# Editing a nanobody against a DUF3710 protein

The target is a DUF3710 domain-containing protein from an Actinomycetota bacterium. Its site combines a strand, neighboring loops and an alanine-rich stretch ending the chain.

Target: MLAYGNSKSAPIDRVSAGPFDSSEVIEIKPLVDFGALQIPIREDVTLKLEVEEASSRIVALTVEHQGSSLQLQAFSAPGSEGIWHEIRAALEHSIQSQNGKTETVIGPLGPELNAQIPTRDGGFRLAKFIGVDGPKWFLRGVISGLALADTLAMTYMIDIFRSVVVMRGPSPMPPKELLQLVAPAAAKKALS

Starting nanobody: QVQLQESGGGLVQAGGSLRLSCAASGRNFILVIMGWFRKAPGKEREFVAAITLADGIEYYADSVKGRFAFSRDNAKNTVYLQMNSLKPEDTAVYYCVALPGIPGSKGQLEYNYYWGQGTQVTVSS

Here is the predicted structure of the unmutated complex.
């Protein structure tokens, strides 16, 4: 019988195997610092910052690997509660209200949402939503592409998701607020 | 678009020193991180050291802390890894890695890892 602790949804080994809160990182590791999200150096991936056109704000970090994509966002959450269940229910409602289809399945991180999301061209795009509740944060992943049909590719996307370090910090925040992403700092005048 | 050239490997007796260099070349990029990984026979590639180029923060694997140190020449887009007190366990092919930001189709930077071809370091007992 699995214990239902404080409505957080997370793998039982989250503290040791990730995704991590910055306070839980014991070893100093080479991480690419995108502000709220920090990502280890990895072979053969492309990292893209998604920018909301109207505001010019960075709203997501996308990791691409060999035809698979993982979009990452972190949100503020209460310290003693998780929000994945609530957010997952809202995603189901939103997708179904657009005549899409959803299916909740249990994956390695807990509940996941498989989705067929209508496109403006009358077709559908496929996505898998994953989520983990951590200390005062919630980390969401949206997986698309080859990983939805290939177990090894999916395992690689999950490994990337688990390697994420969330930098929540101590400042109070309203719940469900998107944690800020920034472009990584770079050497001045490296162009040649 | 970005090319990495490592040098400085070779054969050295235990307790000796080597200095690796890695030069980045190409067009229209900025450098975020440079560093090294190594691969020994029968082992997976492992992290050795990295530096964040904007603020100069250095990261080292526990197995090399205190023995390996960075320096850099920003005018040449080159980082150096001074490897002292070398041990037979340090024998491996050392690969330079860099994370440049390169303009994408909308002018936003995209961040892809680039790897050198590797340089052999052999430490004899």
């Amino acid at each position: 019988m699995l214990a239902y602790g404080n409505s957080k949804s997370a793998p039982i080994d989250r503290v040791s195997a990730g995704p991590f809160d910055s306070s839980e990182v014991i070893e100093i590791k080479p991480l690419v610092d995108f502000g709220a999200l920090q990502i280890p150096i990895r072979e053969d991936v492309t990292l893209k910052l998604e920018v909301e056109e109207a505001s010019s704000r960075i709203v997501a970090l996308t990791v691409e690997h060999q035809g698979s994509s993982l979009q990452l966002q972190a949100f503020s959450a209460p310290g003693s509660e998780g929000i994945w269940h609530e957010i997952r229910a809202a995603l189901e409602h939103s997708i179904q209200s657009q005549n899409g289809k959803t299916e909740t399945v249990i994956g390695p991180l807990g509940p996941e949402l498989n989705a067929q999301i209508p496109t403006r061209d009358g077709g559908f795009r496929l996505a898998k939503f994953i989520g983990v509740d951590g200390p005062k944060w919630f980390l969401r992943g949206v997986i698309s592409g080859l990983a939805l049909a290939d177990t090894l590719a999916m395992t690689y996307m999950i490994d990337i998701f688990r390697s994420v370090v969330v930098m929540r910090g101590p400042s109070p925040m309203p719940p469900k607020e998107l944690l800020q992403l920034v472009a990584p700092a770079a050497a001045k005048k490296a162009l040649s | 678009q970005v090319q990495l050239q490592e040098s400085g490997g070779g054969l050295v007796q235990a307790g000796g020193s080597l200095r690796l260099s890695c030069a980045a070349s190409g067009r229209n990029f900025i450098l975020v991180i440079m560093g090294w990984f190594r691969k020994a026979p029968g082992k997976e590639r492992e992290f050795v050291a990295a530096i964040t180029l904007a603020d100069g923060i250095e990261y080292y694997a526990d197995s090399v802390k205190g023995r390996f140190a960075f320096s850099r020449d920003n005018a040449k887009n080159t980082v150096y890894l001074q490897m002292n007190s070398l041990k037979p366990e340090d024998t491996a092919v050392y690969y330079c890695v860099a994370l440049p930001g390169i303009p994408g189709s909308k002018g936003q930077l995209e961040y892809n890892y680039y790897w050198g071809q590797g340089t052999q370091v052999t430490v004899s007992s």

All structures and binding effects here come from computation rather than measurement. Numbering runs sequentially along each chain, not by an antibody scheme. Each variant edits the incumbent, the best binder so far, and is compared with it.

## F29Q

In the binder's CDR1 loop, F29 shares a backbone hydrogen bond with target L191. What does glutamine do here?

Prediction: Affinity is essentially unchanged, and F29 stays. Q29 has no steady contact, while binder L109 gains a backbone bond to target L49, perhaps compensating.

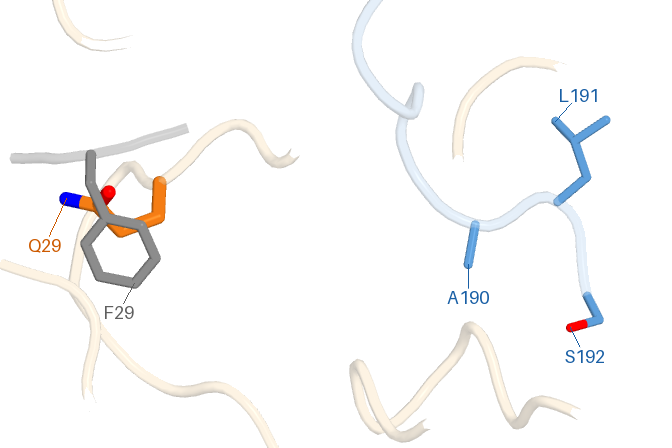
F29Q beside target A190, L191 and S192, with the old side chain gray, the new orange and target residues blue. The close-ups each come from a single predicted structure, whose polar contacts are dashed; the text goes by what most predictions agree on, which may be fewer bonds.

## Y113F

Y113, in CDR3, rests against target I41, R42 and V45. What follows when phenylalanine replaces it, removing the hydroxyl?

Prediction: The edit is expected to enhance affinity and is carried forward. F113 leaves R42, keeps I41 and V45, and adds target V32 and L47. These hydrophobic neighbors probably suit a wholly nonpolar ring.

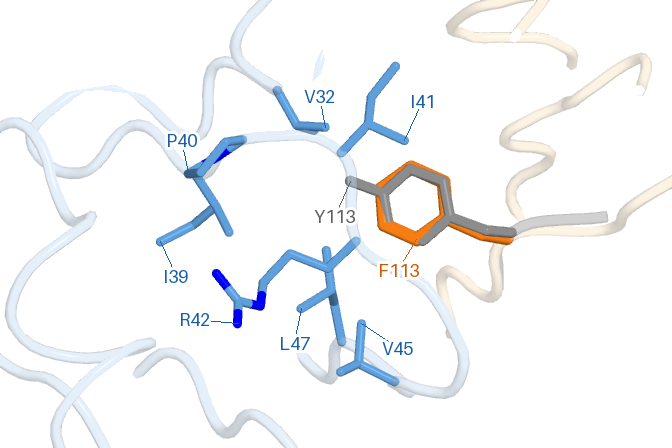
Y113F among target V32, I41, R42, V45 and L47.

## Y59L

In the incumbent, Y59 of CDR2 touches target P30. How does leucine compare?

Prediction: The two are level by the score, so Y59 remains. L59 reaches target I28, K29 and P30, while binder A50 loses P30. Either side chain apparently covers this loop adequately.

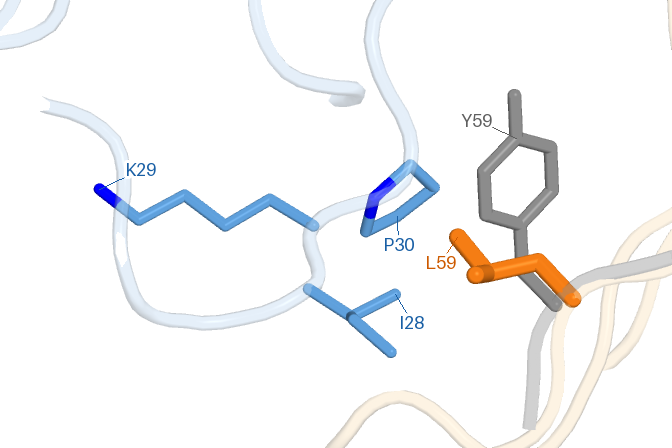
Y59L beside target I28, K29 and P30.

## A54Q

A54, in CDR2, lies against target A185 and A186. What comes of a longer, polar glutamine?

Prediction: This variant is inferior by the score. Q54 trades A186 for target K188, and binder L31 loses its backbone bond to target A187. The extra length may displace this stretch.

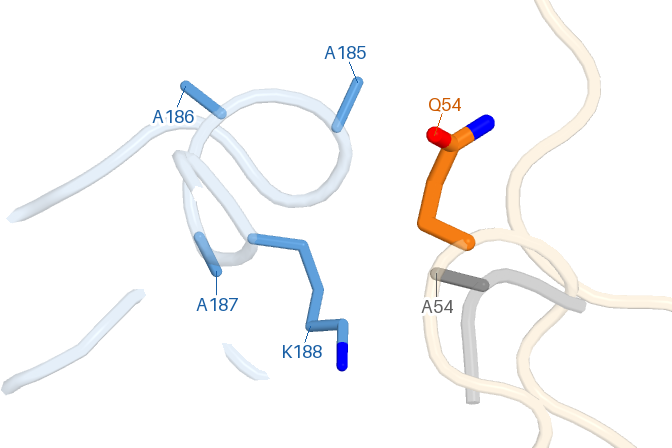
A54Q near target A185 through K188.

## I57T

I57 of CDR2 has no lasting contact with the target. Does a change to threonine matter?

Prediction: Little change in affinity is expected, and I57 stays. T57 also finds no steady partner, which probably explains the indifference.

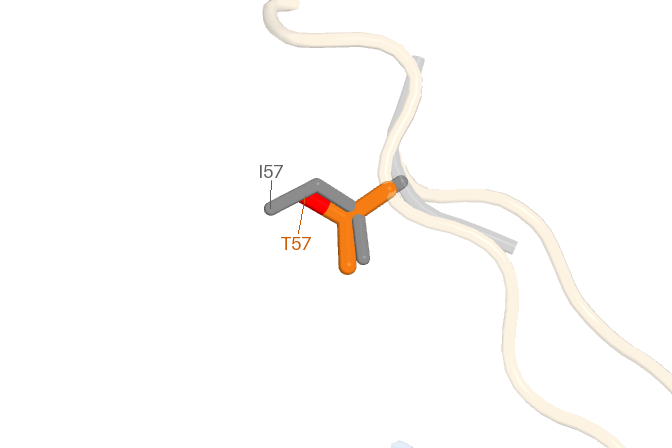
I57T, with no target residue near enough to draw.

## Y111Q

Y111, in CDR3, nestles among target F34, L47, L49 and P184 and bonds backbone to backbone with L47. What if it becomes glutamine?

Prediction: The edit is expected to reduce affinity greatly. No reliable binding arrangement emerges. A flexible amide presumably cannot replace a ring that bridges hydrophobic parts of the strand and loops.

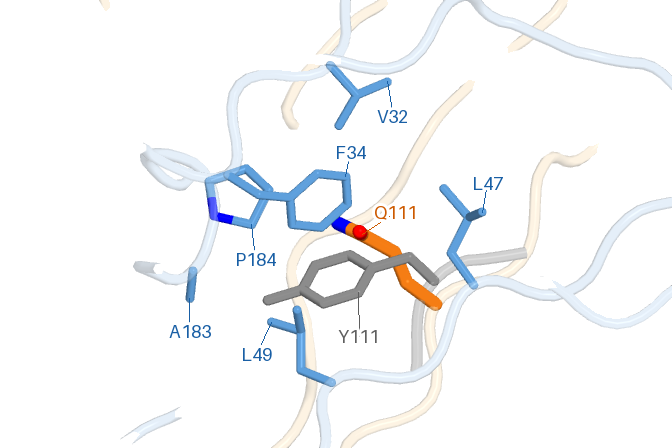
Y111Q with target F34, L47, L49 and P184.

## E110H

Neighboring E110 leans on target K48 and forms a salt bridge with it. How does histidine fare?

Prediction: It roughly ties by the score, leaving E110 in place. H110 still touches K48 without the salt bridge, suggesting that the charge pair adds little.

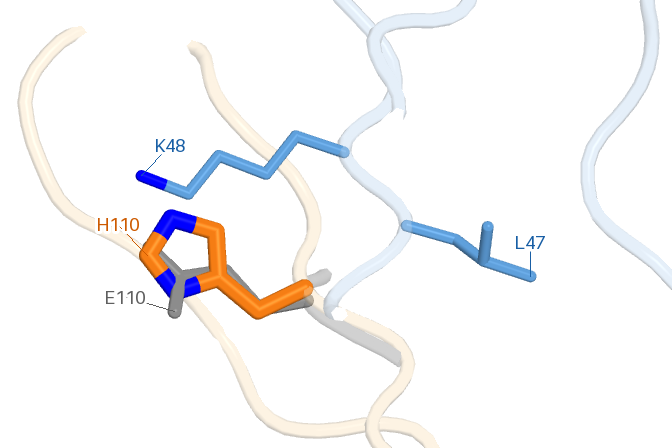
E110H beside target L47 and K48.

## Y111V

Return to Y111 and its target partners F34, L47, L49 and P184. What happens with valine, which is small and hydrophobic?

Prediction: Valine is far inferior by the score, and the binder cannot be placed with confidence. Taken with glutamine, this suggests that the site needs the ring's size and shape, beyond hydrophobicity alone.

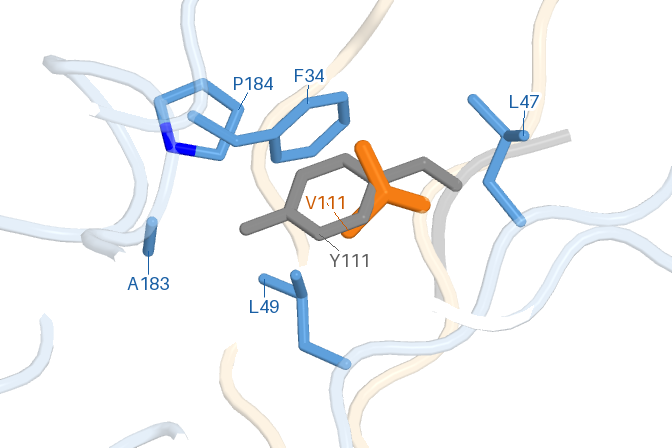
Y111V with target F34, L47, L49 and P184.

## L31I

L31 of CDR1 holds target A187 through a backbone hydrogen bond. What does its isomer, isoleucine, change?

Prediction: The swap is expected to reduce affinity. The bond survives, so the contacts do not explain the result. Branching nearer the backbone might strain the loop.

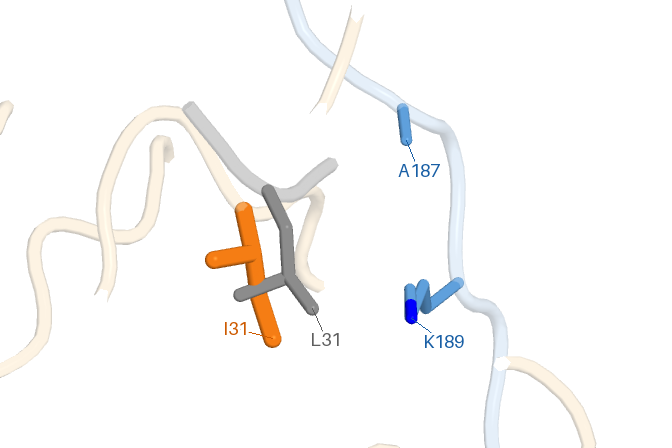
L31I near target A187 and K189.

## A54L

Binder A54 contacts the nonpolar target residues A185 and A186. How does leucine do there?

Prediction: By the score, it is inferior. L54 retains only A185, and binder N77 stops leaning on target L191. Since glutamine also falls short, size seems more important than polarity.

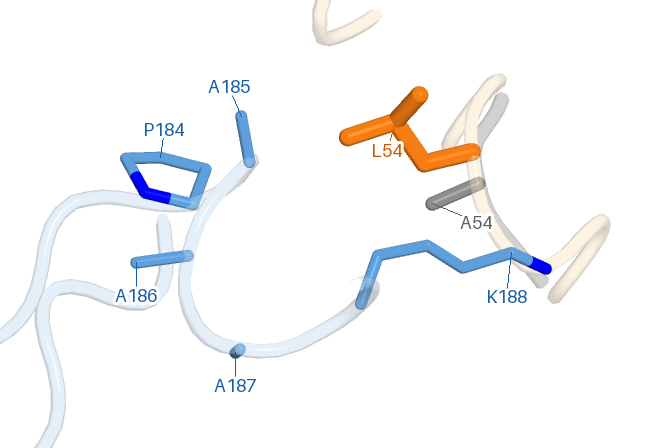
A54L beside target P184 through K188.

## F113D

Binder F113 sits among target V32, I41, V45 and L47. What is the effect of aspartate?

Prediction: Reduced affinity is expected, so F113 stays. D113 instead touches target E43 and hydrogen bonds to the backbone of target D44, close to that residue's negative charge. Lost hydrophobic contact and repulsion probably outweigh the new bond.

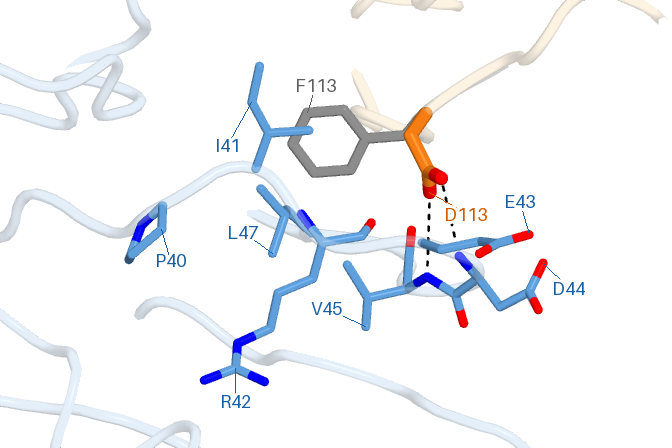
F113D with target I41, E43, D44, V45 and L47.

## G107R

G107, in CDR3, makes no consistent target contact. What happens when arginine takes its place?

Prediction: The variant is superior by the score and becomes the incumbent. R107 forms a backbone bond with target V51, as binder L109 does with target L49. Binder V32 gains target A186, while binder E110 loses its salt bridge. Replacing flexible glycine may steady CDR3 along the strand.

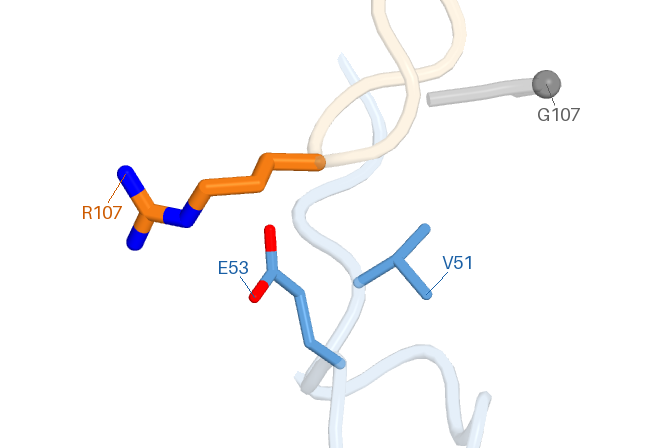
G107R near target V51 and E53, with the old binder laid onto the new pose.

## I33V

I33 of CDR1 presses against the target's V32. How does valine, a carbon shorter, compare?

Prediction: It is expected to reduce affinity sharply. V33 only grazes target V32 and I41, and the binder's own V32 loses target A186. Isoleucine's reach appears necessary for a snug fit.

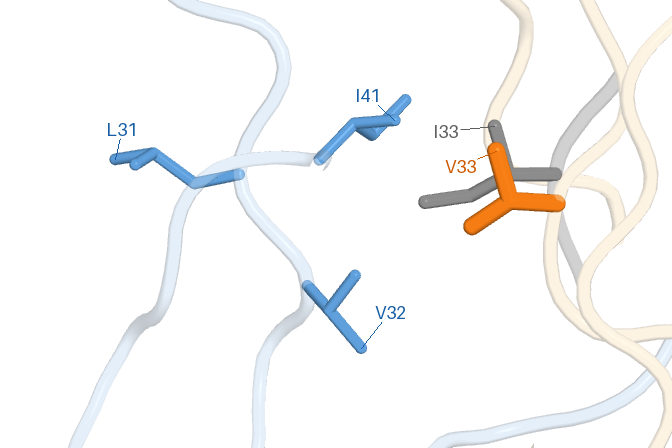
I33V facing target L31, V32 and I41.

## A54W

Binder A54 still adjoins target A185 and A186. What about the broad aromatic ring of tryptophan?

Prediction: This variant falls far below the incumbent by the score. W54 keeps only A185, and binder N77 loses its hydrogen bond to the target L191 backbone, although binder E110 regains its salt bridge. The bulkiest replacement costs most, consistent with limited room.

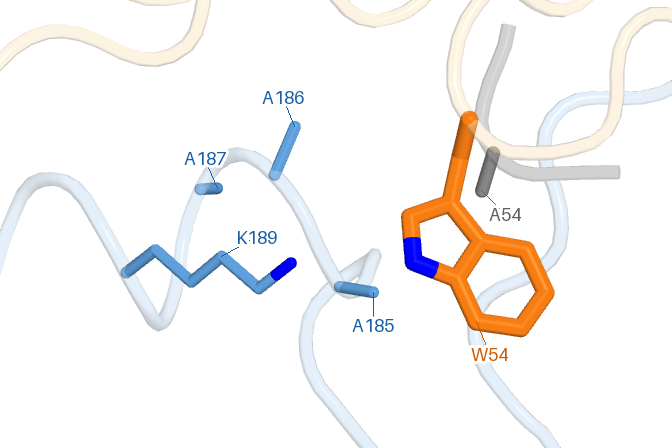
A54W beside target A185, A186, A187 and K189.

## I33S

What if binder I33, which meets target V32, becomes a small, polar serine?

Prediction: A large reduction in affinity is expected. S33 has no steady partner, and binder V32, A50 and L53 lose target A186, P30 and A187 respectively, though binder F113 gains target R42. As with valine, shortening seems to loosen the surrounding fit.

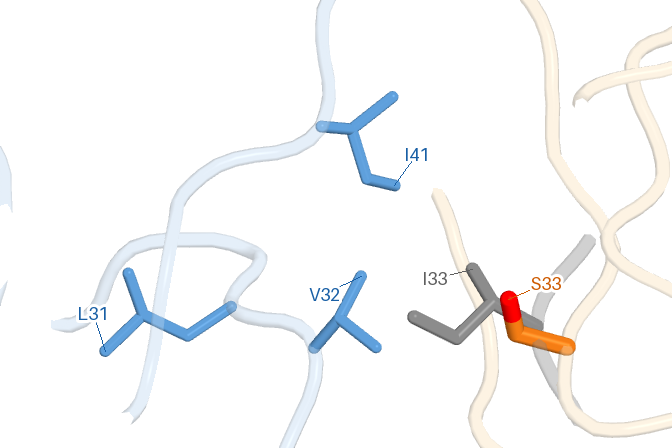
I33S facing target L31, V32 and I41.

## V32E

The binder's V32, in CDR1, rests on target P184 and A186. What does glutamate bring?

Prediction: The variant is far inferior by the score, with no dependable bound arrangement. Burying a charge against proline and alanine is probably costly.

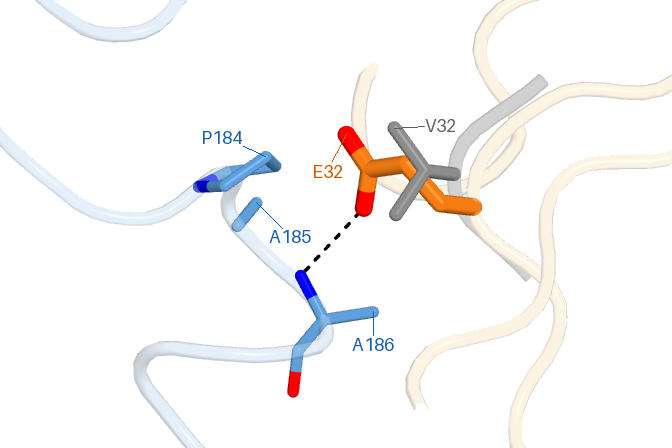
Binder V32E with target P184, A185 and A186.

## V32I

Take the same binder V32, against target P184 and A186. How does isoleucine fare?

Prediction: This edit is expected to enhance affinity greatly and joins the incumbent. I32 keeps those partners and adds target A185, while binder I30 gains target A190. The extra carbon plausibly fills a nonpolar gap.

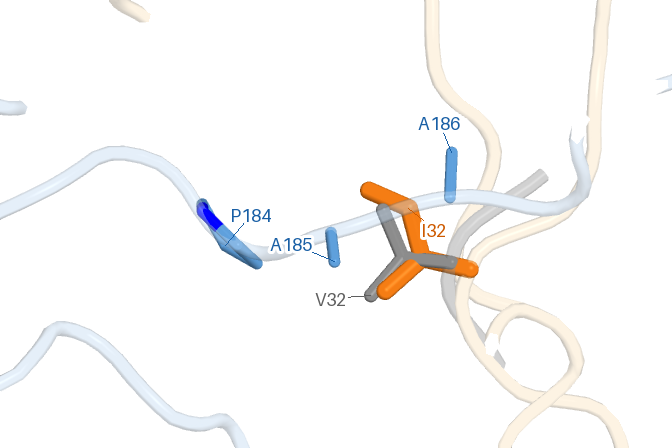
Binder V32I with target P184, A185 and A186.

## I32T

Binder I32 now spans target P184, A185 and A186. What follows from threonine, also branched but bearing a hydroxyl?

Prediction: Threonine is far inferior by the score. T32 loses A185, and binder I30, L31 and A50 lose contacts, despite gains at binder R107 and Q108. A smaller, more polar side chain probably fits this surface poorly.

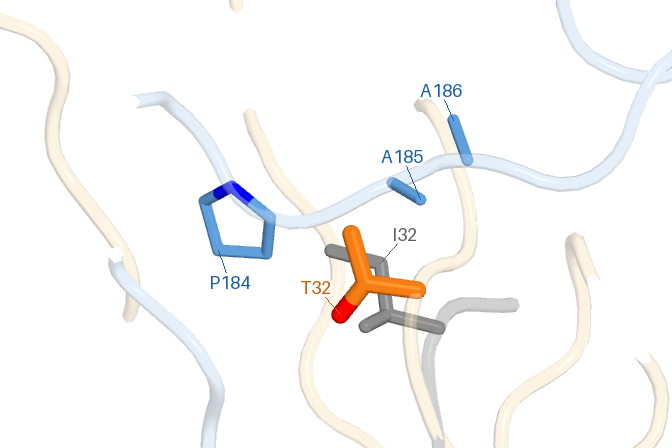
Binder I32T with target P184, A185 and A186.

## What this target wants

The best design carries Y113F, G107R and V32I. It is far superior to the start by the score, and its interface is predicted with confidence.

Final nanobody: QVQLQESGGGLVQAGGSLRLSCAASGRNFILIIMGWFRKAPGKEREFVAAITLADGIEYYADSVKGRFAFSRDNAKNTVYLQMNSLKPEDTAVYYCVALPGIPGSKRQLEYNFYWGQGTQVTVSS

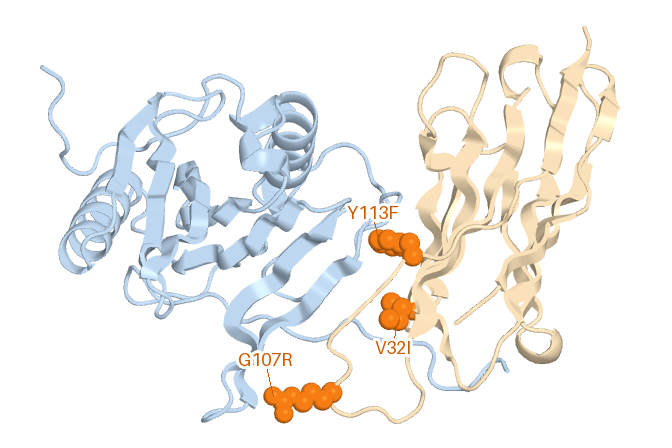
The final complex, with the target pale blue, the binder pale orange and side chains that differ from the start as orange spheres.

The predictions favor closely fitted hydrophobic side chains. In the binder's CDR1, that means isoleucine at 32 against target P184 through A186, and isoleucine at 33 against target V32. In CDR3, it means tyrosine at 111 between target F34, L49 and P184, and phenylalanine at 113 among target V32, I41, V45 and L47.

They also favor backbone pairing between CDR3 and the target strand, with arginine over glycine at binder 107, although in the final design R107 touches target V51 without the hydrogen bond. Binder 31 does better as leucine and 54 as a small alanine, while 29, 57, 59 and 110 tolerate the edits tried.

In the binder, the predictions argue against adding bulk at 54, shortening 33, removing the rings at 111 or 113, and putting polarity or charge at 32.